Scientist: How does a small helical binder grip a sheet where greasy aromatic rings lie among charged side chains? That is the problem with YwqK, a putative bacterial antitoxin.

The target sequence is: MFIKPKKERSKPKPKHSKQNIPKPHPDDPKYVRTKQMAQIGLDKLSRDYVIEHKKLTFLSWDYVTEHGKEFGYELWWDPCDGWFIYDNEEDVNYTGLMYELHEDCSLMYYAYIQDGLEEGVEVNFYPSGKLKSYSIYHKRKNIEIYYEWYENGKIKMHFDDKLKRWFHLDEEGYMLKKAERK

The starting 65-residue minibinder is: MSEDEKELERILDEALDEDPAIYIGLLSAIRRFISNFRREHGRDPEISELLELVKEYVRRERERR

Predicted structure:
């Protein structure tokens, strides 16, 4: 079945809100682990630090909606047919900027697509407008680098393919346990 | 929690332990599937419908590596 929905026109600007930052608890056994992990530069992985020191820049809502195509309306993805991003109007694998909107029409994400596959930068946002994740795709969906933050700006997940380094943390900075997965 | 929900959670946890790139890609795939499904069917997919996609995605990503 093939459906070609029309693009809707609803353009509120994203909102910006303040973060709440939980305090570390000095008597918690996890505090010792958080201290040890800080020695590996976790403070240099916070959202504000990474944006500033990696000099990240972002496309505006207006640019993205003017020059991109919206997934679910103009673009679709068929998991049974190679899982390429397909341009319904042009009847080809898409090359260009792709996006989706949250229910409040704030920007959910934008991503660059090359011949139907992610290539380059993908950026995701919370409904508040705060950066949720930043990733770089290379060679057909291979992830070169990935940052994901909690809404409060603390690092949640980081992956660096060149350094073969990754971790997944709770909001207090402790490593998440997966004891049930043996 | 339903049996399908438990299975989905297990697959996500296994993907994260195995390779964060598979996990990250899987979250993106789920988002796209849900968006497509809503446009096509006018409803959210059932967990069982989502689970079929998730299993196939993980299988293909493991083979690609």
């Amino acid at each position: 079945m093939f459906i070609k929905p029309k693009k809707e026109r609803s353009k509120p600007k994203p909102k910006h809100s303040k973060q709440n930052i939980p305090k570390p608890h000095p008597d918690d056994p996890k505090y010792v682990r958080t201290k040890q992990m800080a020695q590996i530069g976790l403070d240099k992985l916070s959202r504000d630090y990474v944006i500033e020191h990696k000099k990240l820049t972002f496309l505006s809502w207006d640019y993205v909606t003017e020059h991109g195509k919206e997934f679910g309306y103009e673009l679709w993805w068929d998991p049974c047919d190679g899982w390429f991003i397909y341009d319904n109007e042009e009847d080809v694998n898409y090359t260009g900027l792709m996006y989706e909107l949250h229910e409040d029409c704030s920007l959910m994400y934008y991503a660059y697509i090359q011949d139907g596959l992610e290539e380059g930068v993908e950026v995701n946002f919370y409904p508040s407008g705060k950066l949720k994740s930043y990733s770089i795709y290379h060679k057909r969906k291979n992830i070169e680098i990935y940052y994901e933050w909690y809404e409060n700006g603390k690092i949640k997940m980081h992956f660096d393919d060149k350094l073969k380094r990754w971790f997944h943390l709770d909001e207090e900075g402790y490593m998440l346990k997966k004891a049930e997965r043996k | 929690m339903s049996e399908d929900e438990k299975e989905l959670e297990r697959i996500l946890d296994e993907a994260l332990d195995e390779d964060p790139a598979i996990y990250i890609g899987l979250l993106s795939a789920i988002r796209r599937f849900i968006s497509n499904f809503r446009r096509e069917h006018g409803r959210d997919p059932e967990i069982s419908e989502l689970l079929e996609l998730v299993k196939e995605y993980v299988r293909r990503e493991r083979e690609r590596r």

Colleague: Covering rings can pay, but burying a charge without a partner usually costs. All structures and binding effects here are model predictions, not experimental findings.

Scientist: Tell me whether the binder's N36Q variant gains or loses affinity.

Colleague: It gains predicted affinity and becomes the best design so far. In the binder's second helix, both amides touch target F71 and W76 and hydrogen-bond to the W77 backbone. Glutamine also rests against W77, so its extra reach may help.

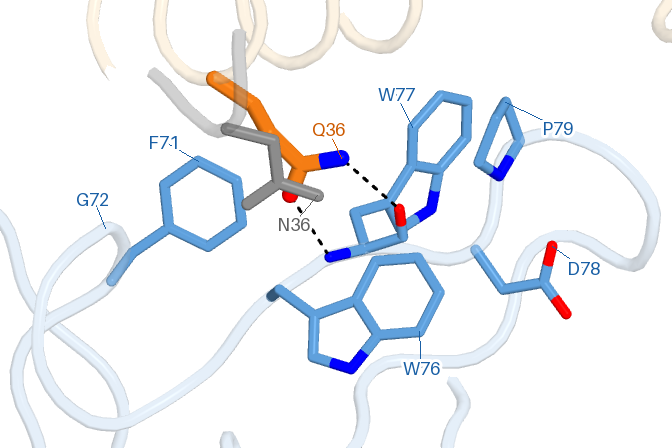
Binder change N36Q near target F71, W76 and W77, with the old side chain gray, the new one orange and target residues blue. Here and below, any dashes link polar atoms that lie close in one sampled model; the discussion ignores those that don't recur across predictions.

Scientist: Would adding L16I+A21K give me a better binder?

Colleague: No, a predicted equivalent, so neither change stays. In the first helix, isoleucine loosens leucine's contact with target W166. K21 keeps alanine's contact with target F159, reaches I143 and pairs with D161. Loss and gain may cancel.

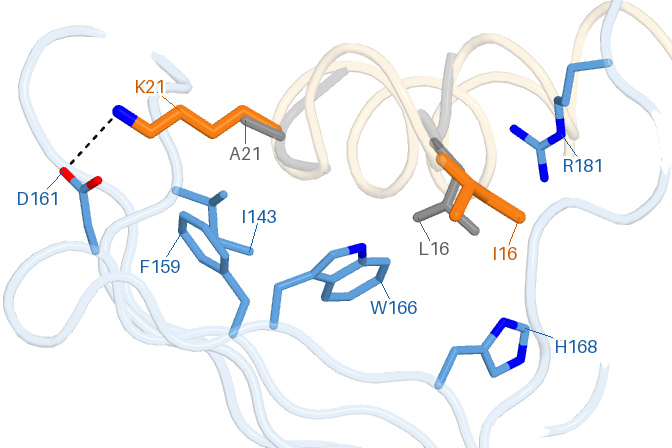
L16I+A21K near target I143, F159, D161 and W166, with the old binder laid onto the new pose.

Scientist: Is binding lost with E9R+L27N+S35A?

Colleague: No, predicted binding is preserved, and the best design so far stands. Binder positions 9 and 27 have little contact before or after. Alanine removes the hydrogen bond from S35 to target E100, which seems dispensable here.

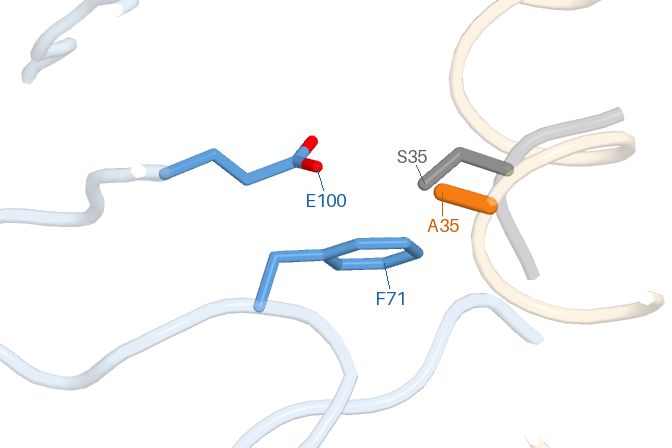
S35A beside target F71 and E100.

Scientist: What happens to affinity with L53F+R60K, in the third helix?

Colleague: Computed affinity holds steady, so the pair is dropped. Phenylalanine covers target W77 and P79 as leucine does. Arginine bonds to the backbone of target P79 and C80, and lysine keeps the C80 link, so the chemistry changes little.

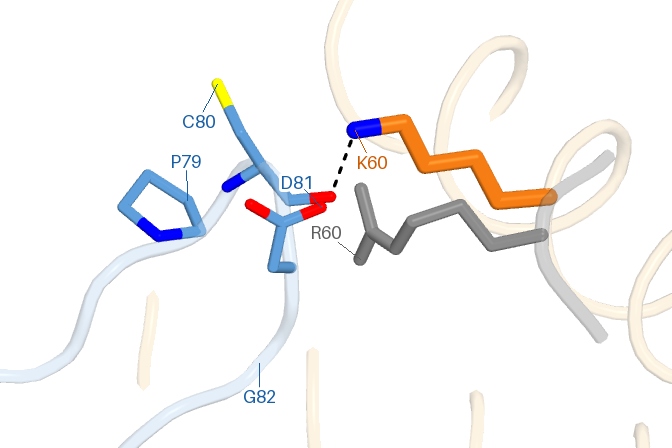
R60K beside target P79 and C80.

Scientist: Against the best design so far, does R32N+L53F lose or gain?

Colleague: It gains in predicted affinity, and both changes carry forward. Binder R32 touches target F71 and forms salt bridges with E118 and E122. Asparagine gives up those bridges and nestles against F71, W77 and F84, while F53 again covers W77 and P79. A compact neutral group may suit these rings, though neither change is tried alone.

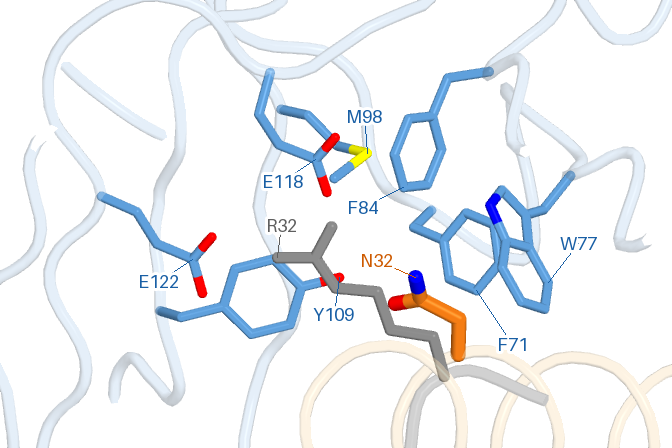
R32N among target F71, W77, F84, E118 and E122.

Scientist: Tell me which way I11V+S35T+V54A moves affinity.

Colleague: Upward, in the model, making this the best design so far. Binder positions 11 and 54 make no lasting target contact either way. Threonine keeps serine's contact with target F71 and its hydrogen bond to E100, and adds packing against E100. Its methyl group may improve the fit, but the binder also repositions, with R39 meeting target W76, so credit is uncertain.

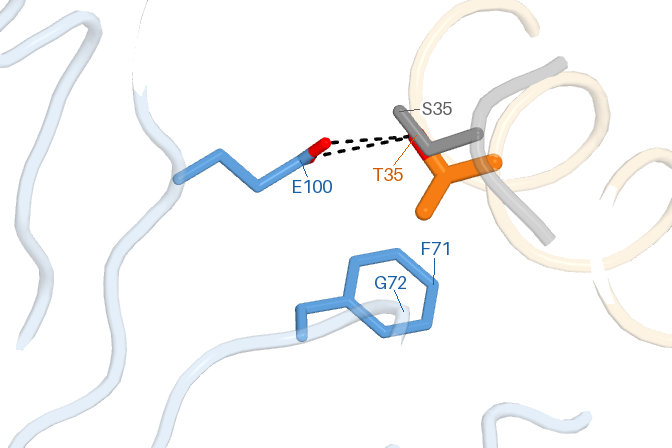
S35T beside target F71 and E100.

Scientist: Would ordering D17R get me a better binder?

Colleague: No, the prediction is equivalent, so aspartate stays. Binder D17 only grazes target K177, and arginine finds no stable partner. The pose moves, but there seems little to lose.

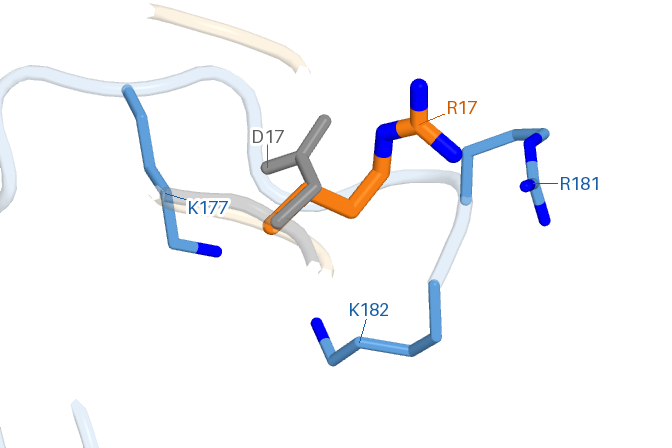
D17R near target K177, R181 and K182.

Scientist: Does L12K+Y23F cost any binding?

Colleague: No, modelled binding is preserved, and the pair is set aside. Binder position 12 stays off the interface. As the pose shifts, the ring at 23 and neighboring I24 move from target M157 to W166, suggesting that this greasy patch accepts more than one arrangement.

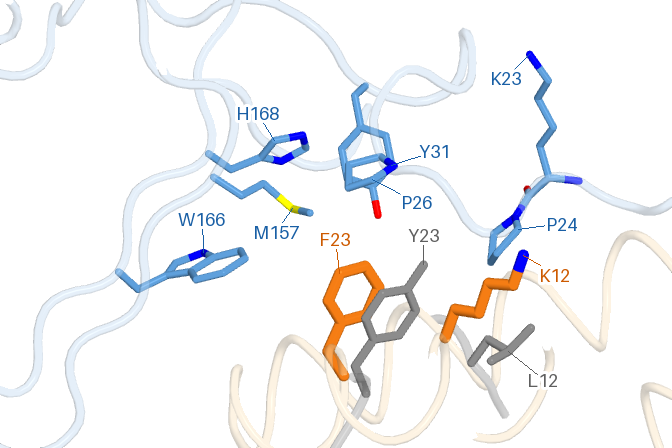
L12K+Y23F, with target residues including M157, W166 and H168.

Scientist: What happens when L16E+S28K is introduced?

Colleague: Predicted affinity rises, and this becomes the best design so far. Glutamate keeps leucine's packing on target W166 and H168, hydrogen-bonds to both and touches K177. At binder position 28, serine hardly reaches the target, whereas lysine pairs with E122, hydrogen-bonds to S135 and Y137, and lies against Y137 and Y146. Both new residues can lay their carbon chains on rings while their tips find polar partners, which may explain the gain.

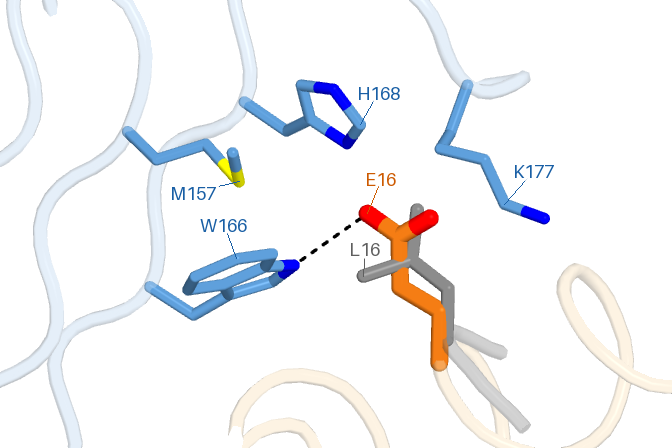
L16E beside target W166, H168 and K177.

Scientist: Relative to that, does K28S+R60K lose or gain?

Colleague: Neither, by prediction, so K28 and R60 remain. Serine forfeits lysine's network around target E122 and Y137, while either residue at 60 touches target C80. The contacts don't explain this tolerance. It hints that E16 matters more to the earlier gain, though the pose also shifts.

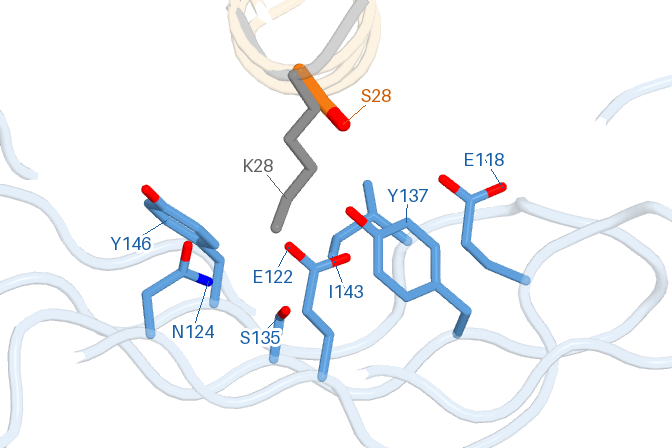
K28S near target E122, S135, Y137 and Y146.

Scientist: Tell me whether Q36L gains or loses affinity.

Colleague: Computed affinity is unchanged, and glutamine stays. Leucine cannot make its hydrogen bond to the target W77 backbone, but in an adjusted pose it touches W76 and W77 as well as F71. Greasy contact apparently can substitute for that bond.

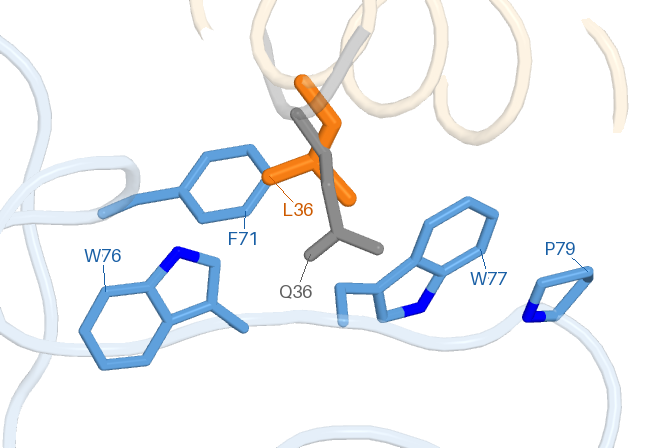
Q36L among target F71, W76 and W77.

Scientist: Would I24A+K28S+T35A be a better binder to order?

Colleague: No, it is predicted to be far worse and is discarded. Binder I24 sits among target I143, Y146, F159 and W166, while alanine only brushes I143. The K28 network and the T35 bond to target E100 also vanish, and the pose moves. Earlier variants tolerate S28 and A35, so emptying the hydrophobic patch is the likeliest cause, though the losses may compound.

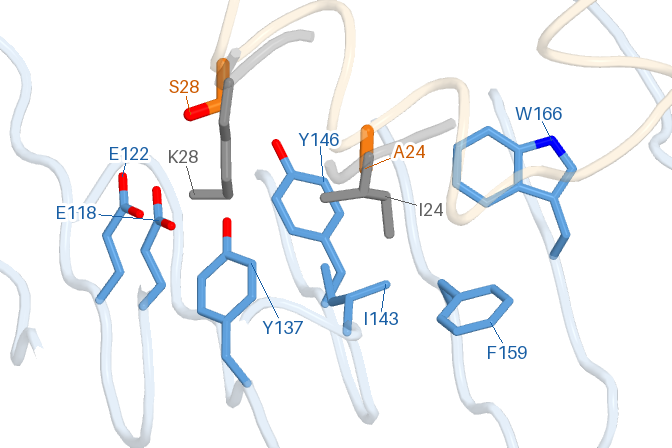
I24A+K28S near target E122, Y137, I143, Y146, F159 and W166.

Scientist: Is binding lost with P20I+K28D+E61R?

Colleague: Yes, predicted binding declines, so none of these stays. Isoleucine keeps proline's contacts with target F159 and W166. Aspartate replaces the K28 network with a negative charge near target E118 and E122, and R61 loses glutamate's salt bridge to target K141. Since neutral serine is tolerated at 28, repulsion is plausible, but the other changes and a shifted pose may contribute.

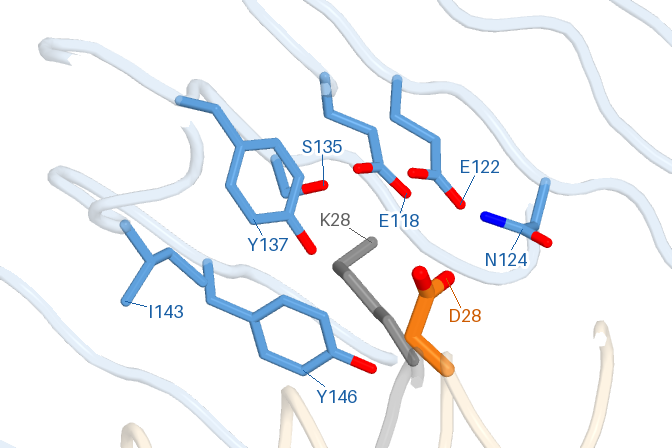
K28D near target E118, E122 and Y137.

Scientist: What does D13E+F33E do to affinity?

Colleague: It holds steady in the model, and the pair is left out. The longer acid at binder position 13 loses the salt bridge to target K177, which seems expendable. Either residue at 33 only skims target W77.

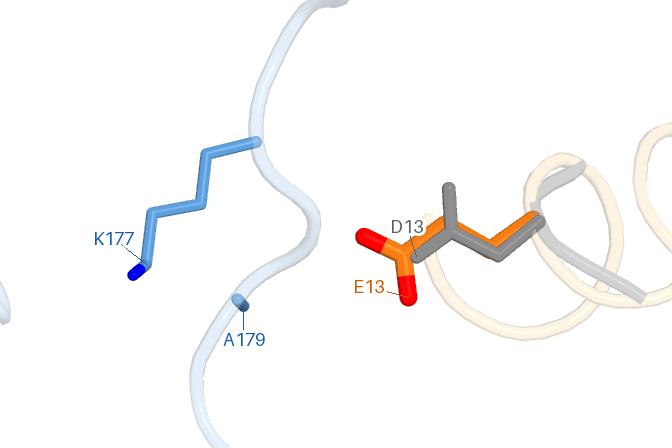
D13E near target K177 and A179.

Scientist: Compared with the best design so far, does R64Q lose or gain?

Colleague: Neither is predicted, so arginine remains. Near the binder's end, R64 hydrogen-bonds to target N142 but rests against the like-charged K141. Glutamine sheds both the bond and the repulsion, perhaps an even trade.

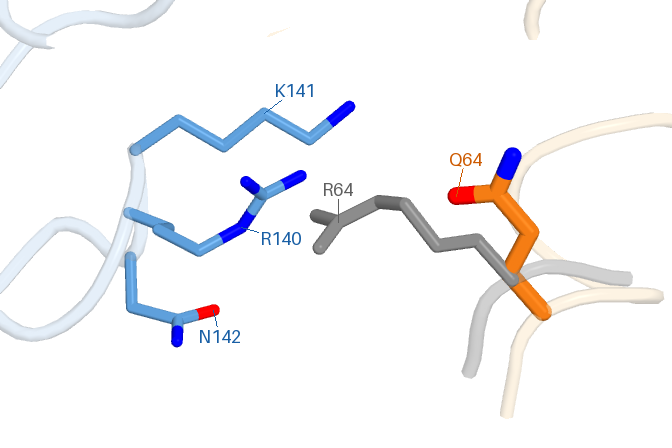
R64Q beside target K141 and N142.

Scientist: Tell me whether I24E+K28E gains or loses affinity.

Colleague: It suffers a large predicted loss and is rejected. E24 abandons isoleucine's hydrophobic contacts, and E28 swaps lysine's network for a like charge near target E118. The binder shifts, and its E16 loses the bond to target W166 and packing on H168. Acids probably suit neither spot, though their shares can't be separated.

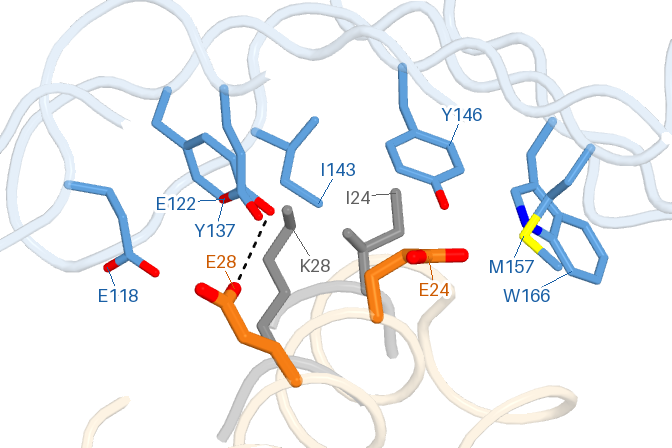
I24E+K28E near target E118, E122, I143, Y146 and W166.

Scientist: Would ordering R65K give me a better binder?

Colleague: No, an equivalent one by prediction, so it isn't kept. Both residues at the binder's tail stay positive and scarcely reach target N142, although the pose moves.

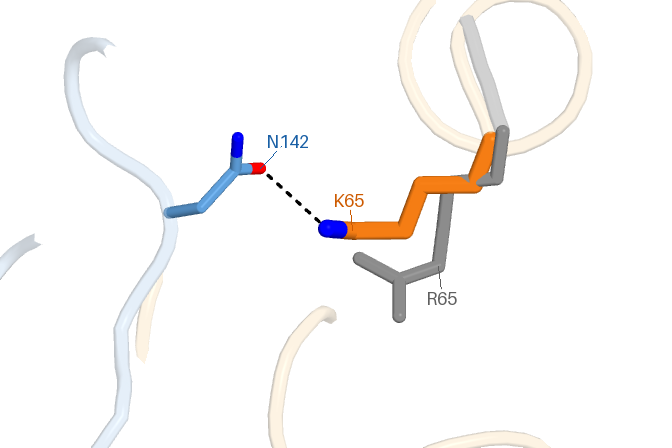
R65K near target N142.

Scientist: Which design is best overall?

Colleague: The one carrying I11V+L16E+S28K+R32N+S35T+N36Q+L53F+V54A. It is predicted to bind far better than the start, with a confidently modelled interface.

Its sequence is: MSEDEKELERVLDEAEDEDPAIYIGLLKAIRNFITQFRREHGRDPEISELLEFAKEYVRRERERR

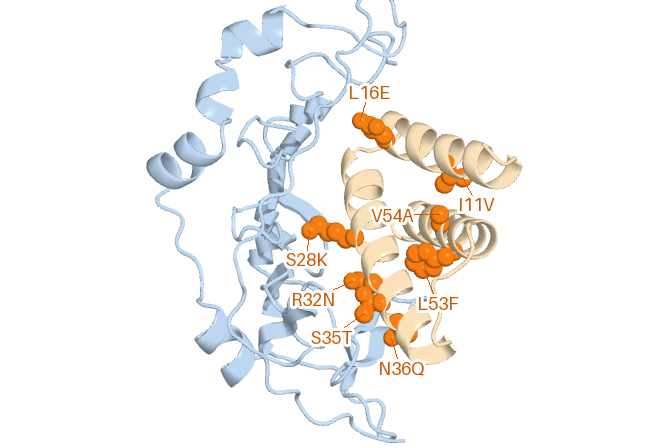
The whole final complex, with the target pale blue, the binder pale orange and side chains that differ from the start as orange spheres.

Scientist: So what does this target want from a binder?

Colleague: The predictions favor a second helix that covers both aromatic patches. Binder position 24 appears central, needing a substantial hydrophobic side chain against target I143, Y146, F159 and W166, flanked by P20 and Y23. Around target F71 and W77, they favor neutral residues: asparagine at 32, threonine at 35, and glutamine or leucine at 36, with a hydrophobic residue at 53 alongside.

Charges look best where they have partners: glutamate at binder position 16 by target W166, H168 and K177, and lysine at 28 by E122, though serine is tolerated there. Binder positions 13, 17, 64 and 65 seem forgiving. The variants predicted to bind worse suggest avoiding a small or acidic residue at 24, and an acid at 28 facing target E118 and E122.